Minibinder design against a Cytophagales DUF4296 protein

The target is a DUF4296 domain-containing protein from Cytophagales, or possibly one domain of it. Its site is a helical surface of mixed hydrophobic, polar and charged residues.

Target sequence: MRTIKWAVMLIFLSCNENSKPPKDILGREKMAEILADIHMAESRVSKMNLRSMDSSVVVFSKLQQDIWAKYEVDSSLYNKSYSYYASNPEAMNSLYEIVTQKLEKTDTTSVKQ

Starting binder, 79 residues: SEDERLLRKALVLIAIIEESGELDEEIFEKIIKLYKRIKSPEFKELVIIKVLFVFLKTDNEELKKALRNLLEELERIDQ

This is the structural model for those sequences.
Amino acid sequence: MRTIKWAVMLIFLSCNENSKPPKDILGREKMAEILADIHMAESRVSKMNLRSMDSSVVVFSKLQQDIWAKYEVDSSLYNKSYSYYASNPEAMNSLYEIVTQKLEKTDTTSVKQ
Amino acid sequence: SEDERLLRKALVLIAIIEESGELDEEIFEKIIKLYKRIKSPEFKELVIIKVLFVFLKTDNEELKKALRNLLEELERIDQ
């Protein structure tokens, strides 16, 4: 029990406040909203039963542009932010905790049509 | 929920693959184990779809081959 307590203290010392992204990086909440919409767009495209994989990529690219417009971001800001979170395991895990909560909520809503 | 935690871990691993451009055996096996434990068919499908889109977008031939093998194994699990 004392060993677990020590490990928990270390986790707290490296928590969210010390992991705050640089100012030119999308914040966790906005990034999670974008990622959830990207996952849903990927799912939507895969279910369109399109003629080819190339057509799927083209349609996804258009949906992704709509996501950029919705959140007033561009691919450069998104890609830079993605690289930050992906290279920081604690930040990435915290980010995806929000993403999967959003995805679970959408799945539950869809099932209950 | 347990399925939400499993999905999160799988999607984080796939995001790491996408950023690093590498899929090693340890990560491959972890994704397989997580996938087998997910009960929600919709969440299983989200894992497959994300792997598929990383596969479609990459120009890295070695990663593309590894992702194809991962997709084939995931399909085999679902039969």
């Amino acid at each position: 029990m004392r060993t677990i307590k020590w490990a928990v203290m270390l986790i707290f010392l490296s928590c969210n406040e010390n992991s705050k992204p640089p100012k030119d990086i999308l914040g966790r909440e906005k990034m999670a909203e974008i990622l959830a919409d990207i996952h849903m767009a990927e799912s939507r495209v895969s279910k369109m039963n399109l003629r080819s994989m190339d057509s799927s990529v083209v349609v996804f690219s258009k949906l992704q542009q709509d996501i950029w417009a919705k959140y007033e971001v561009d691919s450069s800001l998104y890609n830079k932010s993605y690289s930050y979170y992906a290279s920081n395991p604690e930040a990435m895990n915290s980010l995806y905790e929000i993403v999967t909560q959003k995805l679970e909520k959408t799945d539950t809503t869809s099932v209950k049509q | 929920s347990e399925d939400e935690r499993l999905l999160r871990k799988a999607l984080v691993l796939i995001a790491i693959i996408e950023e690093s451009g590498e899929l090693d055996e340890e990560i491959f096996e972890k994704i397989i184990k997580l996938y087998k434990r997910i009960k929600s068919p919709e969440f299983k499908e989200l894992v497959i779809i994300k792997v598929l889109f990383v596969f479609l977008k990459t120009d890295n031939e070695e990663l593309k081959k590894a992702l194809r093998n991962l997709l084939e194994e995931l399909e085999r699990i679902d039969q």

The binder met the site mainly through helices 1 and 3. All structures and binding effects described here were computed, not measured. Each variant changed the current lead, initially the starting binder, and was compared with it.

1. E4R, L11Y, V12D and E18M together greatly reduced predicted binding. No reliable pose emerged for these helix 1 changes. Binder Val12 had rested on target Met92 and Tyr96, where burying an aspartate could be costly, but no change was isolated.

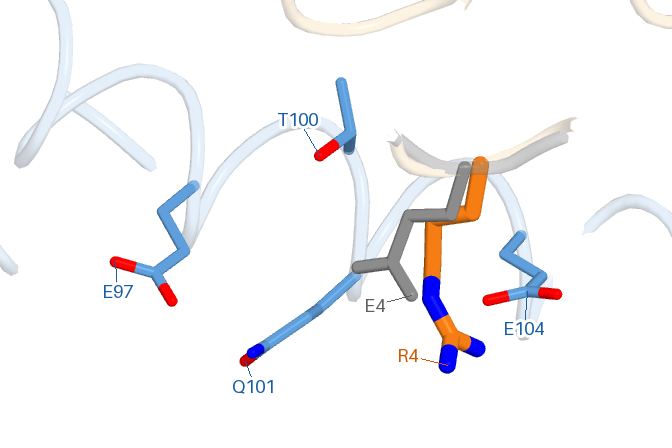
E4R overlaid on the earlier pose near target Glu97, Thr100, Gln101 and Glu104, with the old side chain gray, the new orange and the target blue. In every panel, a dashed line is a polar contact in that particular model; some don't hold up in repeat predictions, and the text doesn't count them.

2. I16Y with E18F was predicted to be deleterious. Binder position 16 made no lasting contact either way. Glu18 had hydrogen-bonded to target Tyr82, which phenylalanine only grazed. A bulky ring may suit that spot poorly, though either change could be responsible.

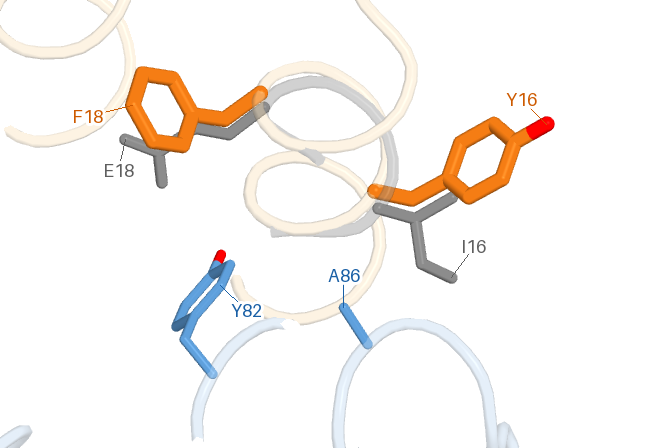
E18F and I16Y with target Tyr82 and Ala86.

3. R8H was predicted to be severely damaging. Like arginine, histidine lay against target Tyr96, Glu97 and Thr100 and hydrogen-bonded to Asn93, now through that residue's backbone. Binder Ser1 lost its bond to target Glu104. These small differences hardly explain the drop; arginine's reach and charge may matter.

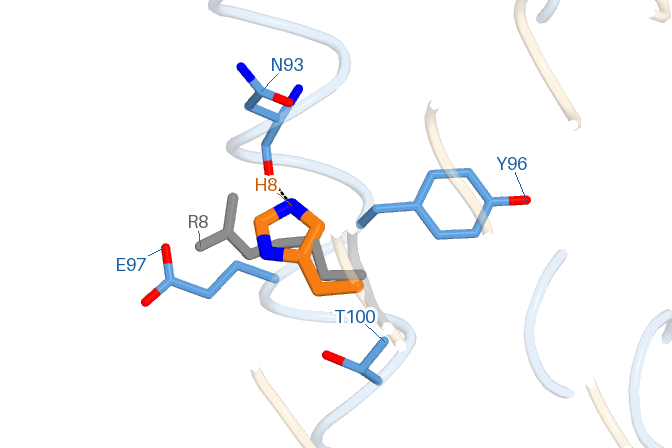
R8H with target Asn93, Tyr96, Glu97 and Thr100.

4. With E42T and I49T, in helix 3, predicted binding was improved. Binder Glu42 had faced the like charge of target Asp107, and threonine replaced that probable repulsion with a hydrogen bond. Binder Thr49 kept isoleucine's contact with target Glu42 but lost Ser43 and Ser46. Charge relief is a plausible but unisolated cause. Both changes entered the current lead.

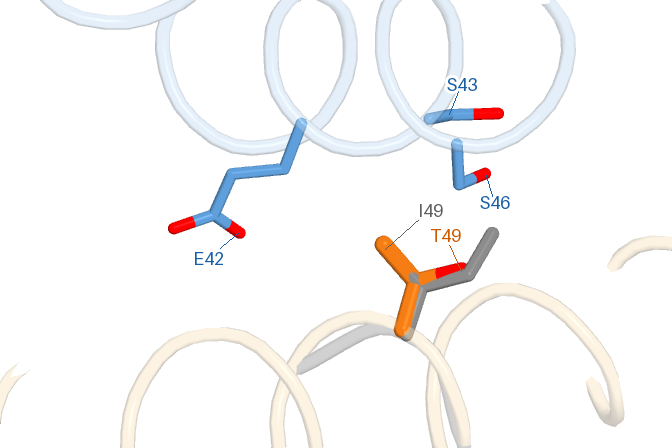
I49T with target Glu42, Ser43 and Ser46.

5. L11M and L56V sharply reduced predicted binding, leaving no dependable pose. Binder Leu11 had packed against target His39 and Tyr96, and Leu56 against Met53 and Val57. Both replacements were hydrophobic, so side-chain shape probably matters at one or both positions.

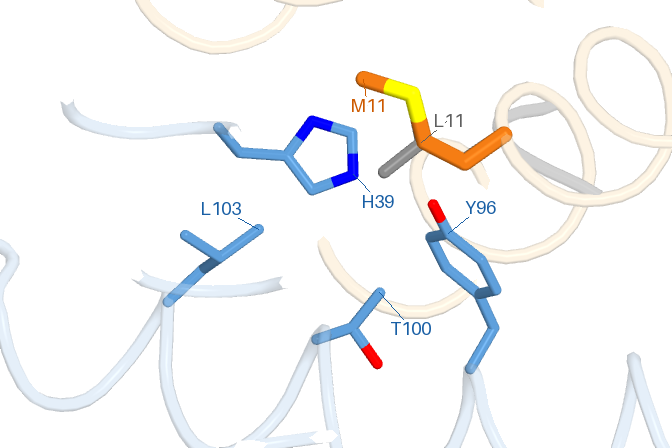
L11M with target His39, Tyr96, Thr100 and Leu103.

6. T49Y was predicted to be strongly deleterious. Tyrosine touched target Ser46 where threonine had touched Glu42, and binder Leu46 gained contact with target His39. The ring may have been too large to sit comfortably between the helices.

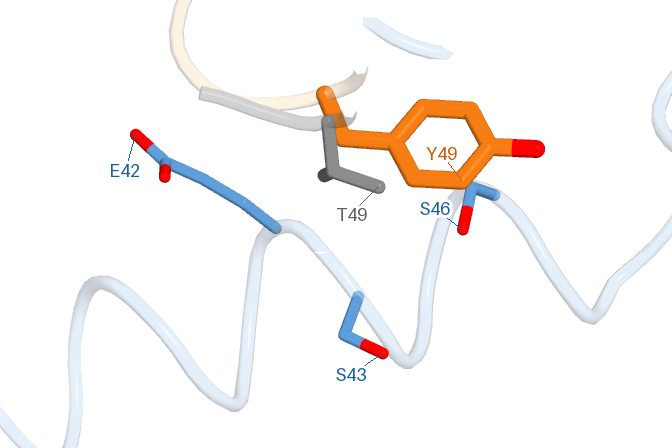
T49Y with target Glu42, Ser43 and Ser46.

7. After F53L, predicted binding was greatly reduced, and the binder could not be placed with confidence. Its Phe53 had spanned target Glu42, Val45 and Phe60. Leucine, smaller and nonaromatic, presumably could not fill that patch.

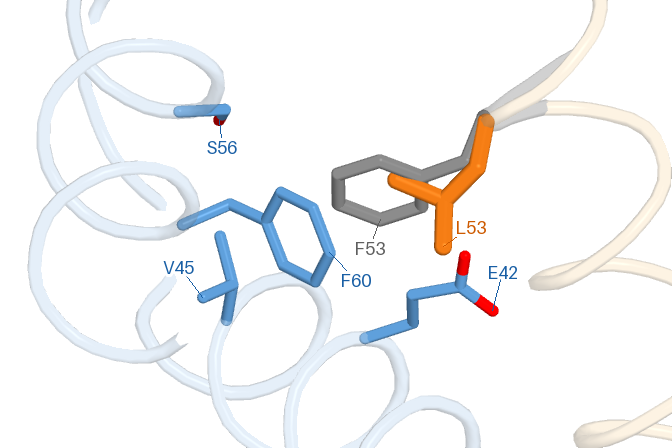
F53L overlaid on the earlier pose near target Glu42, Val45, Ser56 and Phe60.

8. E4F, R8Y, A15W and E18I were together predicted to be highly damaging. The pose shifted: binder Phe4 took over Arg8's target partners, leaving Tyr8 only Asn93. Binder Trp15 covered target Tyr82, Ser83 and Ala86, while Ile18 lost contact. Three new rings may have displaced helix 1, whose Leu7 and Val12 also lost packing.

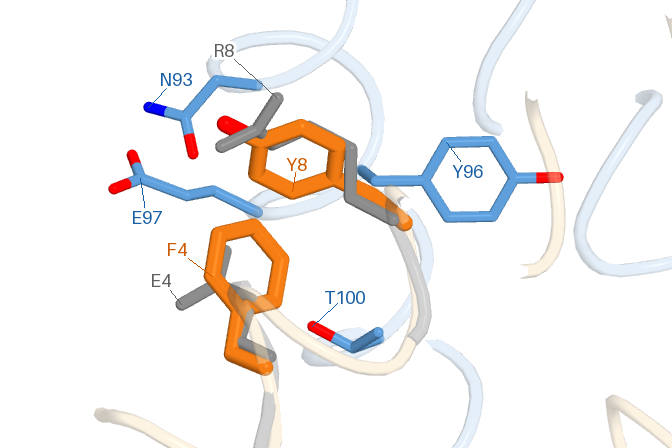
E4F and R8Y near target Asn93, Tyr96, Glu97 and Thr100, with the old binder overlaid on the new pose.

9. E4K, E18D, T49Y and K50G reduced predicted binding by a wide margin. Binder Lys4 formed a salt bridge with target Glu104, but Asp18 merely touched Tyr82. Binder Gly50 offered only a backbone hydrogen bond to target Glu42, losing lysine's salt bridge there and its packing on His39. T49Y, already costly alone, might account for the result.

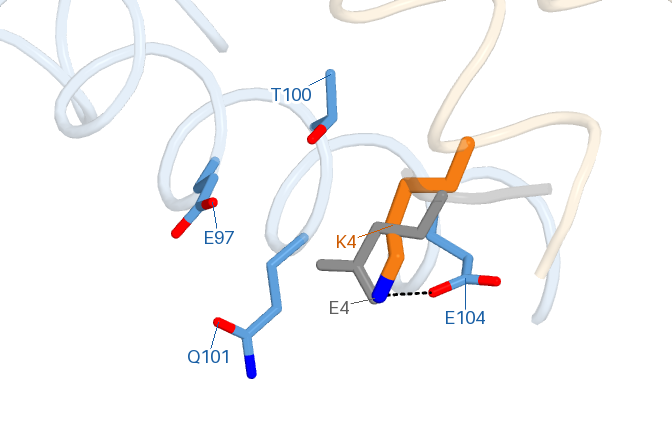
E4K with target Glu97, Thr100, Gln101 and Glu104.

10. E19Y, in helix 1, was predicted to be beneficial. Tyrosine gave up glutamate's hydrogen bond to target Ser83 but kept the packing on Ser83 and Ala86 and extended it to Ser87. A flat ring probably covers these small residues better. The change was carried into the current lead.

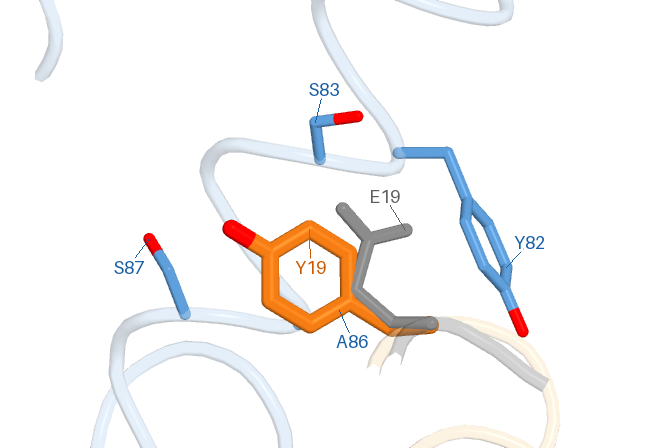
E19Y with target Tyr82, Ser83, Ala86 and Ser87.

11. Y19D, E45D, K50M and L56I were predicted to be very deleterious, and no convincing pose remained. The set removed the new ring, shortened the acid paired with target Lys47, dropped the charge facing target Glu42 and reshaped the contact with Met53 and Val57. Any of these could have contributed.

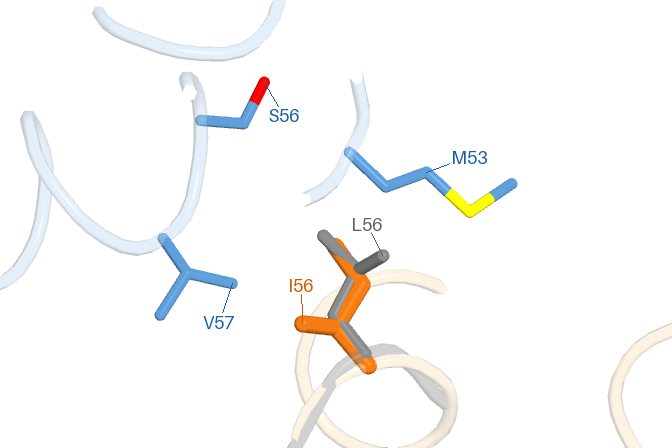
L56I overlaid on the earlier pose near target Met53, Ser56 and Val57.

12. Predicted binding was drastically reduced by L7N, R8Y, L11T and A15M. The model found no trustworthy pose. Replacing two binder leucines with polar residues may have weakened helix 1's packing on target His39, Tyr96 and Thr100, though Arg8 was lost as well.

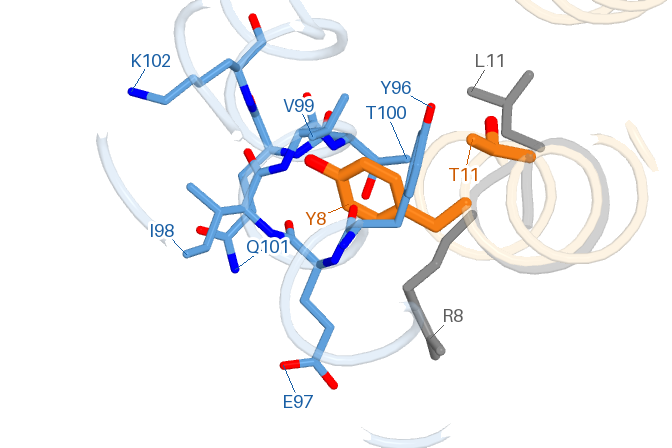
R8Y and L11T overlaid on the earlier pose near target residues Tyr96 to Lys102.

13. R8E was predicted to be damaging. Glutamate kept the packing on target Tyr96, Glu97 and Thr100 but lost the bond to Asn93, and binder Ser1 and Leu46 each lost a contact. An acid beside Glu97 is probably unfavorable, although histidine's larger penalty suggests that charge is not the whole explanation.

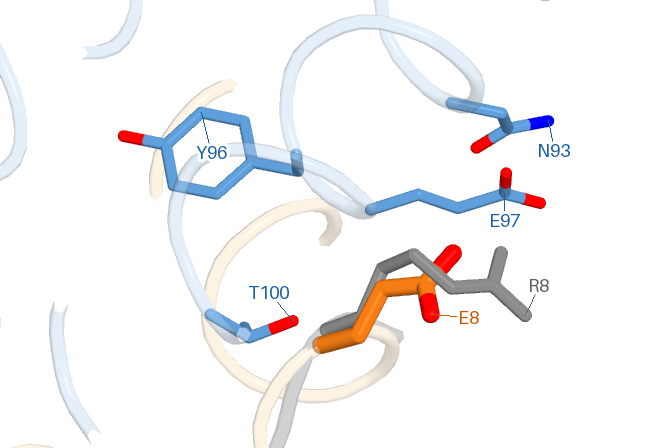
R8E with target Asn93, Tyr96, Glu97 and Thr100.

14. L46F with K65Q left predicted binding essentially unchanged. Binder Leu46 had touched target Leu103, and phenylalanine also reached His39, Met40 and Ser43. Position 65, in helix 4, stayed clear of the target. The extra contact brought no evident gain, and neither change was kept.

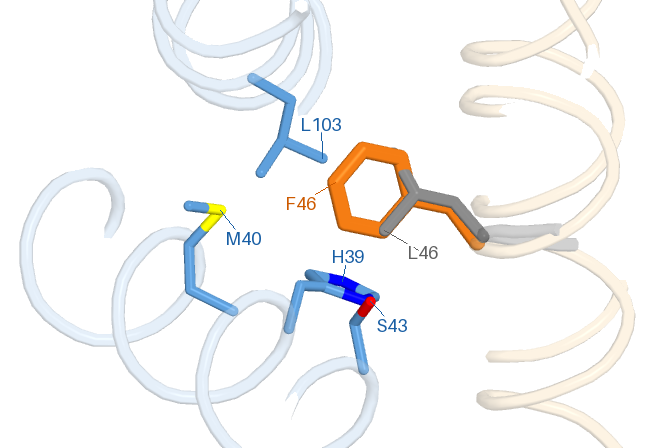
L46F with target His39, Met40, Ser43 and Leu103.

15. L11Y alone was predicted to be heavily damaging. Tyrosine retained target His39 and Tyr96 and reached Leu103, but binder Leu46 lost Leu103 and binder Thr42 lost its bond to target Asp107. The larger ring may have crowded helix 3.

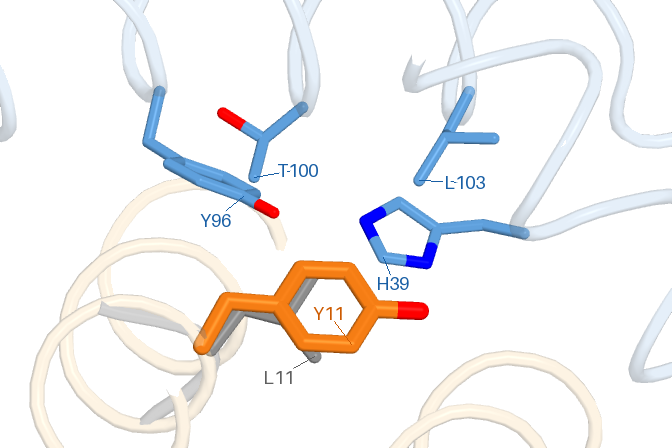
L11Y with target His39, Tyr96, Thr100 and Leu103.

16. E18S and Y19W were predicted to be neutral together. Serine lost the hydrogen bond to target Tyr82, while tryptophan added Tyr82 to the contacts with Ser83, Ala86 and Ser87. Either the effects offset each other or both were small. The current lead stayed as it was.

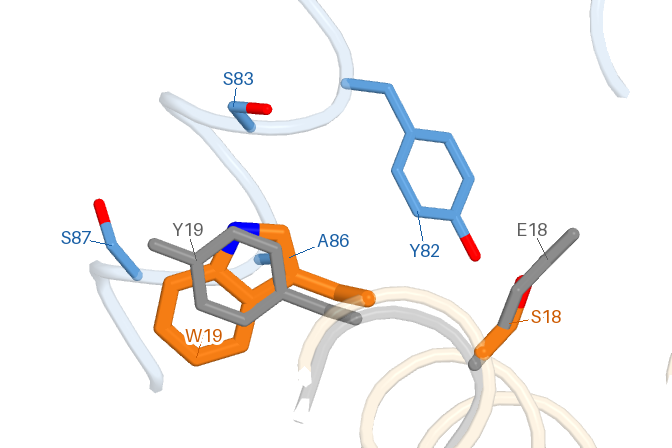
Y19W and E18S with target Tyr82, Ser83, Ala86 and Ser87.

17. With R8W, E45D, L46V and K50Q, predicted binding was severely reduced, and no credible pose was found. The binder lost the positive charges facing target Glu97 and Glu42, and two helix 3 side chains were shortened. Losing Arg8 was a likely contributor, given the single changes there.

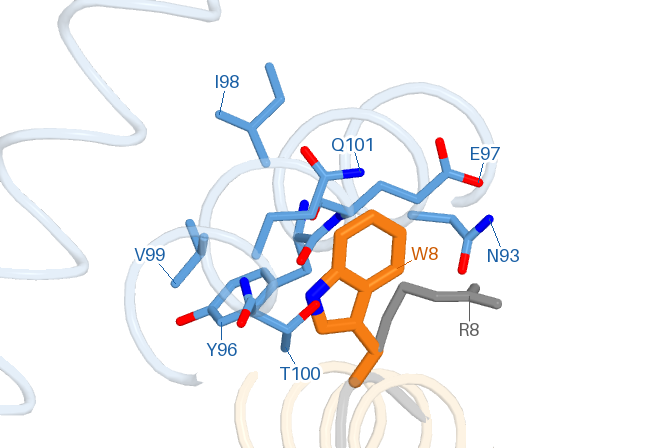
R8W overlaid on the earlier pose near target Asn93 and Tyr96 to Gln101.

18. E4R, L7M, L23V and E29D were predicted to be advantageous. Binder Arg4 turned a like-charge pairing with target Glu104 into a salt bridge, Met7 kept leucine's contact with Thr100, and positions 23 and 29 stayed off the interface. Binder Glu45 gained hydrogen bonds to target Ser43 and Ser46, while Thr42 lost its bond to Asp107. The charge reversal may have helped, but it was never isolated and also appeared in variant 1. All four changes joined the current lead.

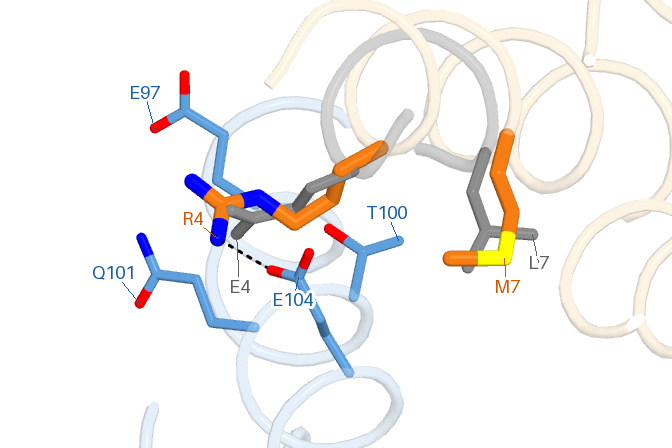
E4R and L7M with target Glu97, Thr100, Gln101 and Glu104.

19. E26F with E45H was predicted to be tolerated, with no clear gain or loss. Binder position 26, in helix 2, remained away from the target. His45 kept the hydrogen bond to target Ser43 and traded the one to Ser46 for packing on Lys47, perhaps an even exchange. Neither change was retained.

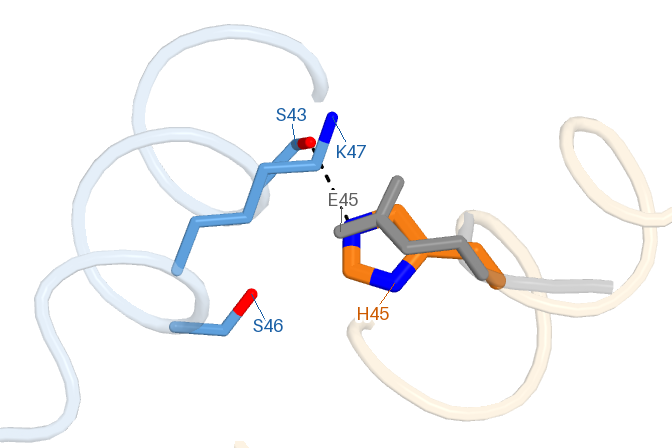
E45H with target Ser43, Ser46 and Lys47.

Variant 18 was the best design overall, carrying E4R, L7M, E19Y, L23V, E29D, E42T and I49T. Its interface was modelled confidently, and its predicted binding was greatly improved over the start.

Final binder: SEDRRLMRKALVLIAIIEYSGEVDEEIFDKIIKLYKRIKSPTFKELVITKVLFVFLKTDNEELKKALRNLLEELERIDQ

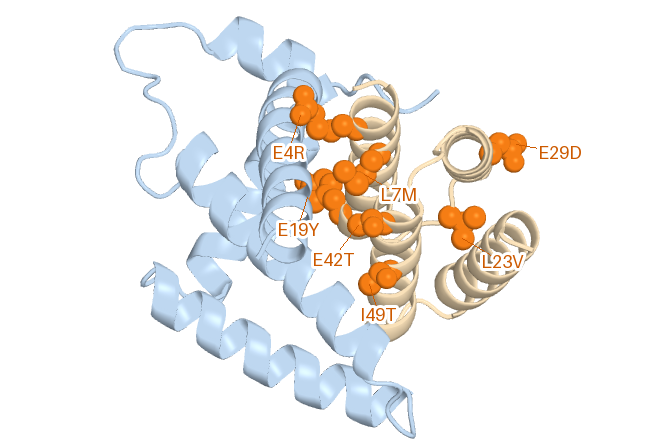
The final complex, with the target pale blue, the binder pale orange and side chains that differ from the start as orange spheres.

Against this target, the predictions favor closely fitted hydrophobic contacts bordered by complementary charges. On helix 1, binder Arg8 and Leu11 lay against target Tyr96, and single replacements of either reduced predicted binding. Val12 packed alongside them, and an aromatic residue suited position 19, over target Ser83 and Ala86. On helix 3, the clearest requirement was Phe53, against target Val45 and Phe60. Leu56 on target Met53 and Val57, and Lys50 paired with target Glu42, also look worth keeping, though neither was tested alone.

Near target Glu104 and Asp107, the predictions lean toward arginine at binder position 4 and threonine at 42, on evidence from combined changes. Positions 45 and 46 appeared more permissive. The predictions argue against tyrosine at binder positions 11 and 49, a smaller side chain such as leucine at 53, and acids facing the target's acidic residues.